# Mutating a minibinder against a PEP-utilising enzyme mobile domain

The target is a PEP-utilising enzyme mobile domain-containing protein from the Terrabacteria group.

Target sequence: MGCALSADIKGFAGAAGVVTGRVRVIFSADNAEELQPGEILCAPATNIGWTVIFPRAAAIITDIGAPLSHAAIVAREFGIPAVVGCGNATTVLKTGDLVAVDGAKGTVTLIEEKTSP

Starting minibinder: SSEELERLLEELIRLAEQGDFEEIIRILQNERKLNMLIDFSREMESENQARAVIRILRKVANAKSPDELSEEEKVMAHHAFEMILWVLEQAMQ

Modelled complex:
């Protein structure tokens, strides 16, 4: 198994769905366009100014947010998984991390890559 | 009381929607009100959630003016109030 601090991150179930993908950690709406299509967005919080990039996201992860927050509602409308209100997601995850997001369970699991070319 | 805390959170959320962070700061500088929010935030399901919420509450309470808060911090504060309210309403059921 991984280390004792494996990256099982827990938040609220924002929008159901399961996806695996690369994380991009973005702290400001001004940098939201750095999100590449198919990446998983990890941000401290989001608002309407971030909505333009939600269609690119494979999933949404936030540190602060409630299940009925704007991010969760919009994620459900686009059919993408969301885990909100994790508390520590932006400090545990780094851009490029491979994660599994389960929006119904409200979990994010870091996938360790044991072999790299 | 739970009702007092609920009314406080609804007021903070309305002010955040209006962008009135001058008033939000004034409210959170009232030590009794700030402590009520912080104490309840410790009841969140995880310490990671509680710490994140408490950090932003204290950041706002320590600001001398809205100019000391970034737009991201204002967004985080707005979500923190909503998060506390959601938890409170679940506990009241």
């Amino acid at each position: 198994m991984g280390c004792a601090l494996s990256a099982d991150i827990k938040g609220f179930a924002g929008a159901a769905g399961v996806v695996t993908g690369r994380v991009r950690v973005i702290f400001s709406a001004d940098n939201a366009e750095e999100l590449q299509p198919g990446e998983i967005l990890c941000a401290p919080a989001t608002n309407i100014g971030w909505t333009v990039i939600f269609p690119r996201a494979a999933a949404i992860i936030t540190d602060i947010g409630a299940p009925l927050s704007h991010a969760a509602i919009v994620a459900r409308e686009f059919g993408i998984p969301a885990v909100v209100g994790c508390g520590n997601a932006t400090t545990v995850l780094k851009t490029g991390d491979l994660v599994a997001v389960d929006g119904a369970k409200g979990t994010v699991t870091l996938i360790e890559e044991k072999t790299s070319p | 009381s739970s009702e007092e805390l609920e009314r406080l959170l609804e007021e903070l959320i309305r002010l955040a929607e209006q962008g009135d962070f001058e008033e939000i700061i004034r409210i959170l500088q009232n030590e009794r009100k700030l402590n009520m929010l912080i104490d309840f935030s410790r009841e969140m399901e995880s310490e990671n959630q509680a710490r994140a919420v408490i950090r932003i509450l204290r950041k706002v309470a320590n600001a001398k003016s809205p100019d000391e808060l970034s737009e991201e911090e204002k967004v985080m504060a707005h979500h923190a109030f909503e998060m506390i309210l959601w938890v409170l309403e679940q506990a009241m059921q």

Every structure and binding outcome here comes from computation rather than measurement.

## L37M

Binder residue L37, in helix 3, has no lasting contact with the target. The prediction for L37M is a better binder, and it becomes the working design. Methionine also stays off the target, so the contacts do not explain the gain.

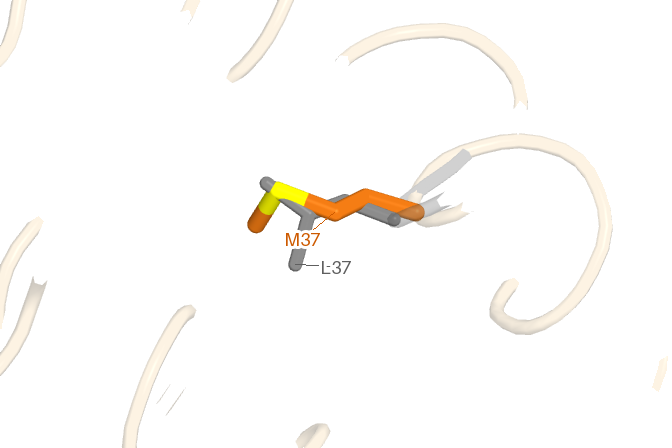
L37M, with no target residue near enough to draw; close-ups show old side chains in gray, new ones in orange and target residues in blue. Throughout, dashed lines are the polar contacts of just the one model drawn; the text counts only contacts that most of the models share.

## V75I and M76K

In binder helix 5, V75 touches target N47, while M76 rests against target P44 and I64. Predicted binding after V75I and M76K falls sharply, and the pair is dropped. Isoleucine adds target A45, and lysine keeps methionine's partners. A charge beside nonpolar residues may be costly, though the bulkier isoleucine could also be responsible.

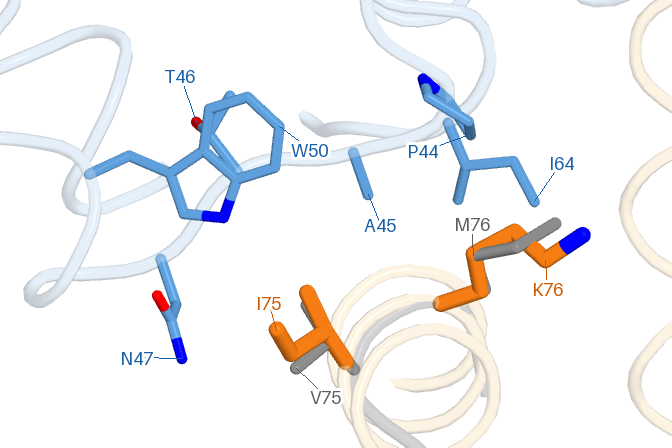
V75I and M76K near target P44, A45, N47 and I64.

## E72K and H79F

Binder E72 hydrogen-bonds to target S28. Further along helix 5, H79 touches target A45, I64 and G65 and hydrogen-bonds to the T46 backbone. The model reports severely impaired binding for E72K with H79F, which is rejected. The variant cannot be placed reliably on the target. Reversing a charge and removing histidine's hydrogen-bonding groups are both plausible causes.

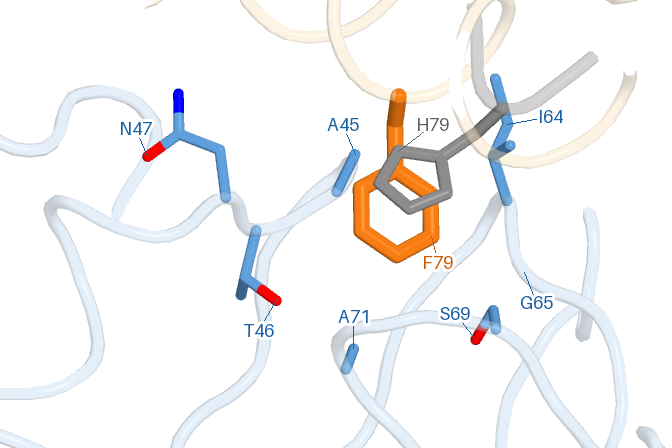
H79F beside target A45, T46, I64 and G65.

## E72Q and H79D

The same binder residues, with their hydrogen bonds to target S28 and T46, now become glutamine and aspartate. The pair is worth a look because it improves predicted binding, and it joins the working design. Q72 meets target F27 and hydrogen-bonds to the A45 backbone. D79 keeps target A45, I64 and G65 but loses the T46 bond. Glutamine can donate a hydrogen bond where glutamate cannot, which may help, although neither mutation is tested alone.

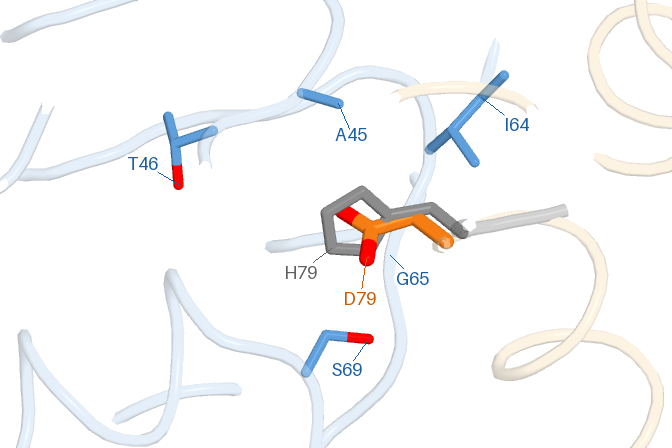
H79D among target A45, T46, I64, G65 and S69.

## W86Y

Binder W86, late in helix 5, lies against target F12, A66 and P67. W86Y is predicted to be affinity-neutral, so tryptophan stays. Tyrosine keeps these partners, and binder D79 gains a hydrogen bond to target S69. A smaller aromatic ring appears sufficient for this nonpolar patch.

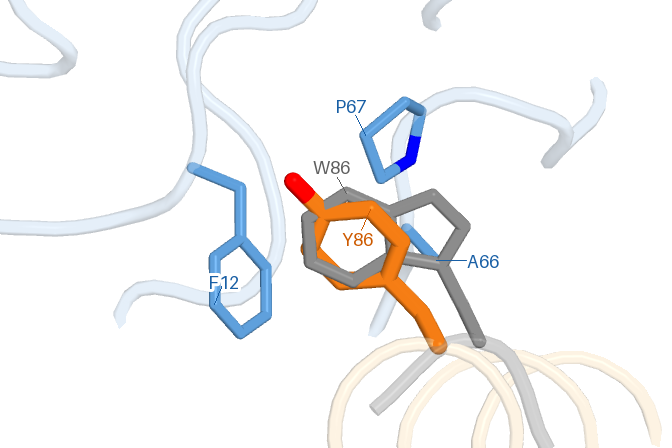
W86Y with target F12, A66 and P67.

## N48Y and A80I

Binder N48, in helix 4, touches target N88, while A80 in helix 5 only grazes target I64. N48Y with A80I gives a much worse predicted binder and is discarded. Tyrosine adds target G87, and isoleucine settles against I64. Other contacts form too, but binder A52, Q72 and V75 lose target I64, F27 and A45, respectively. The added bulk may shift how the helices sit.

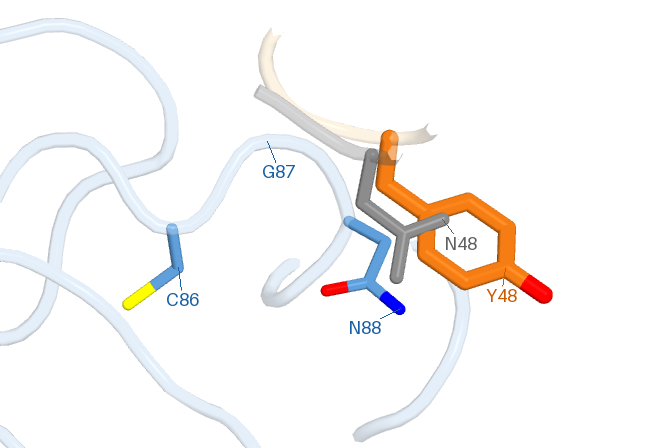
N48Y next to target C86, G87 and N88.

## M44A and D79E

Binder M44, in helix 3, makes no persistent target contact, while D79 touches target A45, I64 and G65. Computed binding improves after M44A and D79E, and both enter the working design. A44 remains off the target, and E79 keeps A45 and I64 but not G65. Binder V87 gains target F12, while A52 loses I64. A small repositioning may be involved, but the contacts offer no clear explanation.

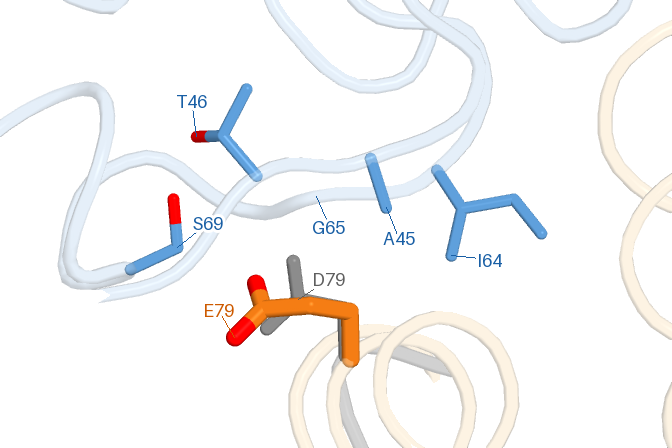
D79E near target A45, I64, G65 and S69.

## N48S and I56W

In binder helix 4, N48 contacts target N88 and I56 just brushes target I64. The model finds binding badly impaired by N48S with I56W, and neither is kept. Serine retains N88 and adds a hydrogen bond to the target C86 backbone. Tryptophan finds no stable partner, and binder Q72 loses target S28. The large ring may disturb the binder's own packing, though serine could share the blame.

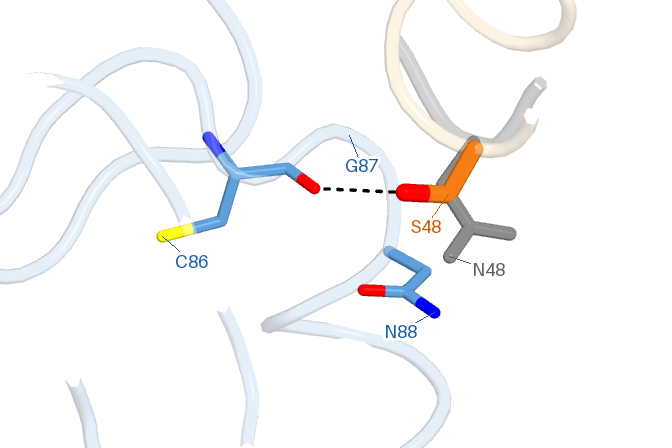
N48S alongside target C86, G87 and N88.

## A52R and A80V

Binder A52, in helix 4, sits against target G87, and A80 skims target I64. A52R with A80V merits attention because it weakens predicted binding, leaving the working design in place. Arginine reaches target I64 and forms a salt bridge with D63, while valine also meets I64. However, binder V75 loses target T46 and M76 loses I64. Crowding around I64 may outweigh the salt bridge.

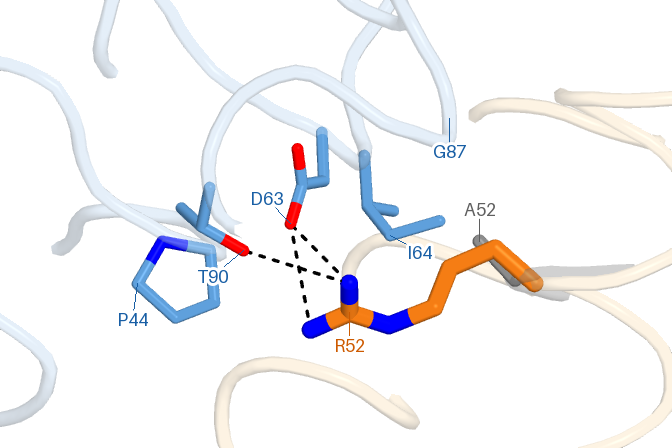
A52R with target D63, I64 and G87.

## M76I and E82Q

Binder M76 contacts target P44 and I64, whereas E82 in the same helix makes only glancing contact with target A66. M76I with E82Q is expected to leave affinity about the same and is not adopted. Isoleucine keeps only P44, glutamine has no regular partner, and binder E79 loses I64. The lost contacts seem individually dispensable.

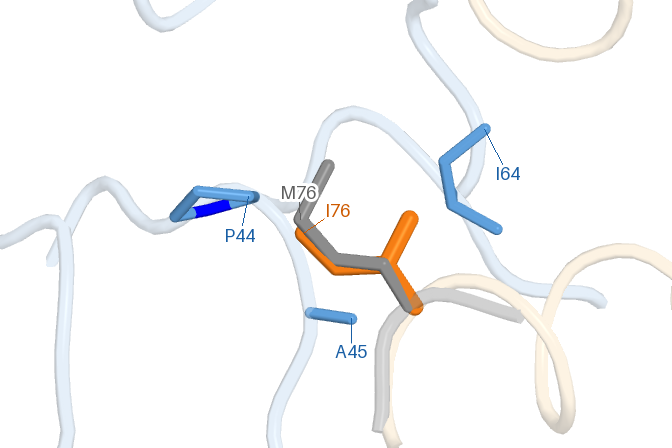
M76I near target P44, A45 and I64.

## M83Q and W86F

Binder M83, in helix 5, lies against target F12, I64, G65 and G85, and W86 covers target F12, A66, P67 and L68. The forecast for M83Q with W86F is little change in binding, so the working design stands. Glutamine keeps F12 and G65 and hydrogen-bonds to the G65 backbone, while phenylalanine gives up only L68. The new bond may offset the reduced nonpolar contact.

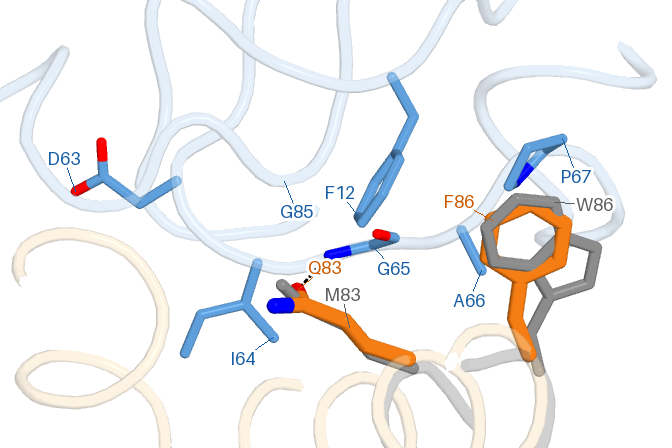
M83Q and W86F with target F12, I64, G65, A66 and P67.

## N48L and W86N

Binder N48 touches target N88, and W86 spans the patch around target F12 and P67. Modelled binding drops steeply after N48L and W86N, and both are rejected. No dependable bound arrangement emerges. Since tyrosine and phenylalanine are tolerated at 86, losing the ring is a likely cause, but removing the polar group at 48 may also matter.

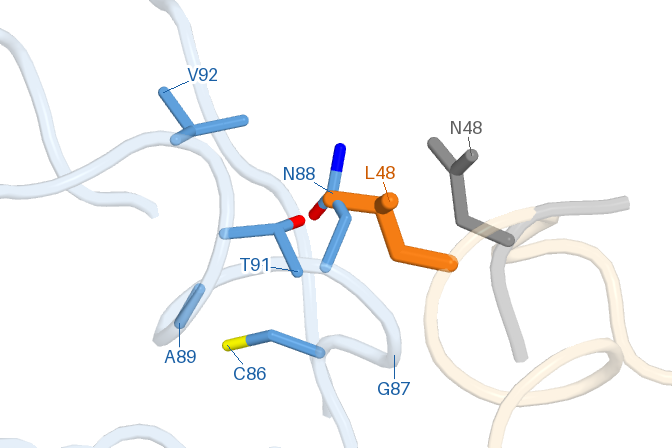
N48L near target C86, G87 and N88, with the variant overlaid on the earlier design's pose.

## Q49F and E79G

Binder Q49, in helix 4, touches target F12 and hydrogen-bonds to the G85 backbone, while E79 contacts target A45 and I64. The calculation shows greatly impaired binding for Q49F with E79G, which is set aside. Phenylalanine holds no target contact, glycine hardly reaches I64, and binder Q72 loses target S28. The missing hydrogen bond and glycine's tendency to loosen helices could both contribute.

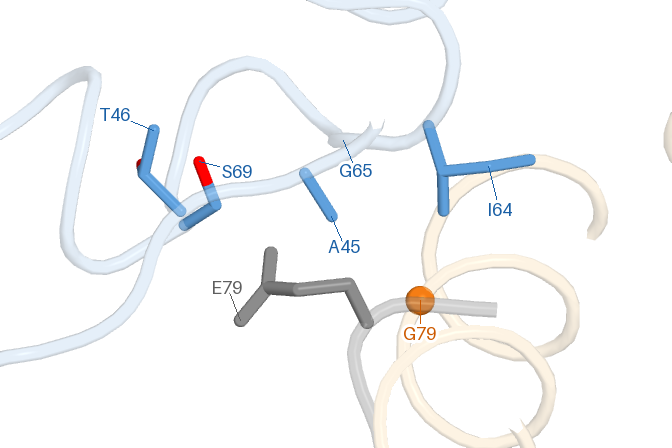
E79G beside target A45, I64 and G65.

## M76Q and E79A

Binder M76 meets target P44 and I64, and E79 meets target A45 and I64. M76Q with E79A is instructive because predicted binding hardly moves; the working design is retained. Glutamine keeps P44, alanine keeps I64, and binder A52 regains I64. Neither methionine at 76 nor a negative charge at 79 appears essential.

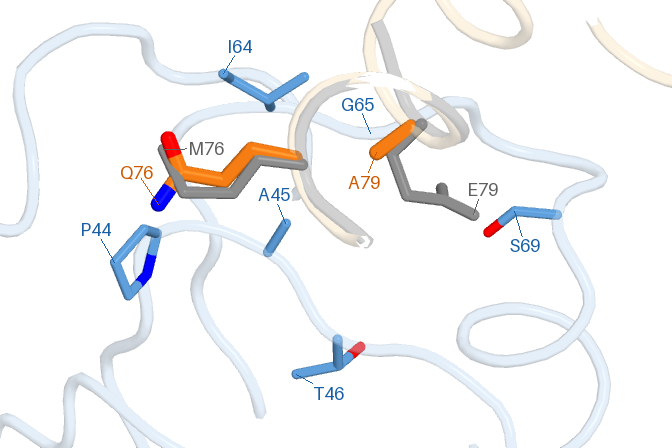
E79A and M76Q near target P44, A45 and I64.

## M76V and E79L

The same binder pair, bordering target P44, A45 and I64, now becomes valine and leucine. The variant is predicted to be strongly affinity-reducing and is dropped. Its position on the target is uncertain. Isoleucine is tolerated at 76, so suspicion falls more on leucine, which, like phenylalanine earlier, puts nonpolar bulk at 79. Neither case isolates that effect.

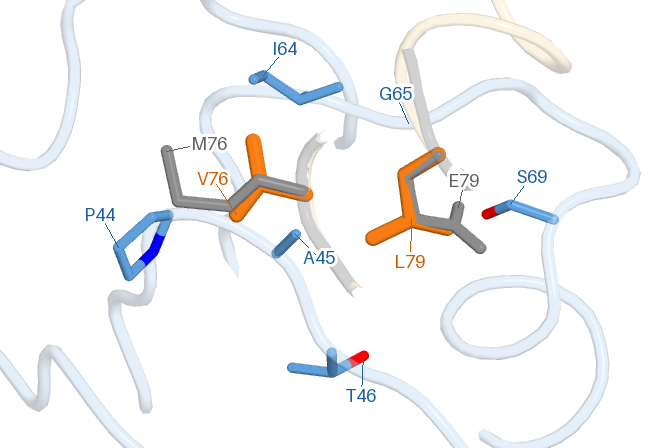
E79L and M76V near target P44, A45 and I64, with the variant overlaid on the earlier design's pose.

## V75A and E79S

Binder V75 touches target A45, T46 and N47, and E79 touches target A45 and I64. V75A with E79S brings no appreciable change in predicted binding and is not carried forward. Alanine keeps N47 and serine keeps I64. Binder E82 gains a hydrogen bond to target S69 and A52 regains I64, which may compensate for the smaller side chains.

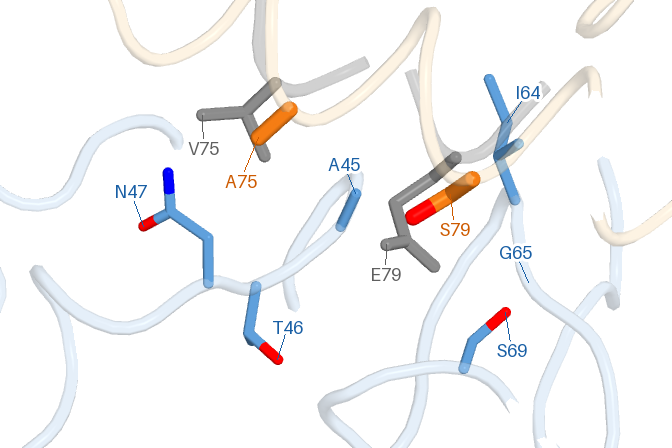
E79S and V75A with target A45, T46, N47, I64 and S69.

## A52F

Binder A52 rests against target G87. Predicted binding after A52F is greatly reduced, so alanine stays. The ring adds target D63 and I64, and binder A80 also meets I64, but Q72 loses target S28. This single mutation suggests that bulk at 52 keeps the helices from seating properly, consistent with the arginine variant.

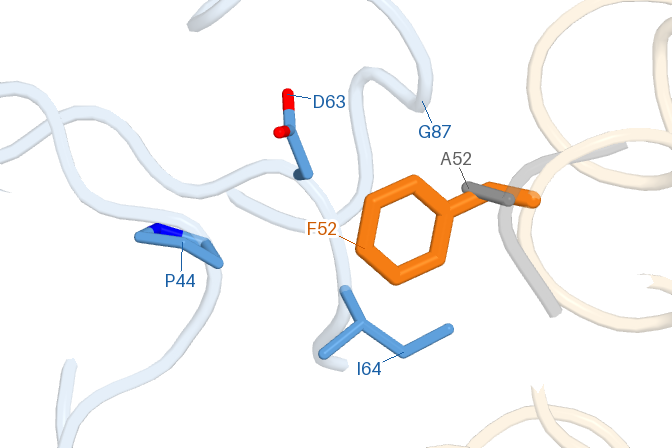
A52F against target D63, I64 and G87.

## The final design and the target's preferences

The best design carries L37M, M44A, E72Q and H79E, the last by way of aspartate. Its modelled interface is confident, and it is predicted to bind far better than the starting minibinder.

Final sequence: SSEELERLLEELIRLAEQGDFEEIIRILQNERKLNMMIDFSREAESENQARAVIRILRKVANAKSPDELSEQEKVMAHEAFEMILWVLEQAMQ

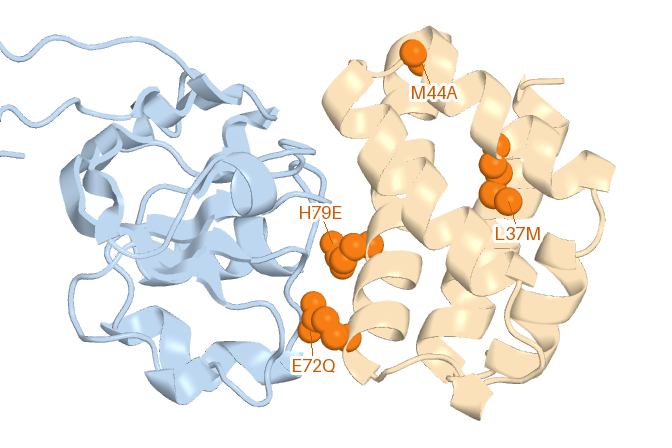
The final complex, with the target pale blue, the binder pale orange and side chains that differ from the start as orange spheres.

Binder helices 4 and 5 carry the interface, mostly against target loops. In helix 4, the predictions favor a small residue at 52, facing target G87. They also favor keeping N48 beside target N88 and Q49 bonded to the G85 backbone, though these are only ever changed alongside other positions.

In helix 5, the favored glutamine at 72 lies against target F27, S28 and W50, hydrogen-bonding to W50 and the A45 backbone. Position 75 accepts valine or alanine, and 76 accepts methionine, isoleucine or glutamine beside target P44. Position 79 suits an acidic side chain, alanine or serine. Around target F12, methionine or glutamine serves at 83 and an aromatic ring at 86, with V87 adding contact.

The clearest thing to avoid is bulk at 52. Paired mutations also caution against larger residues at 56 and 80, lysine at 72 or 76, and glycine or large nonpolar residues at 79. Extra contacts, even a salt bridge, do not ensure better predicted binding when existing ones are displaced.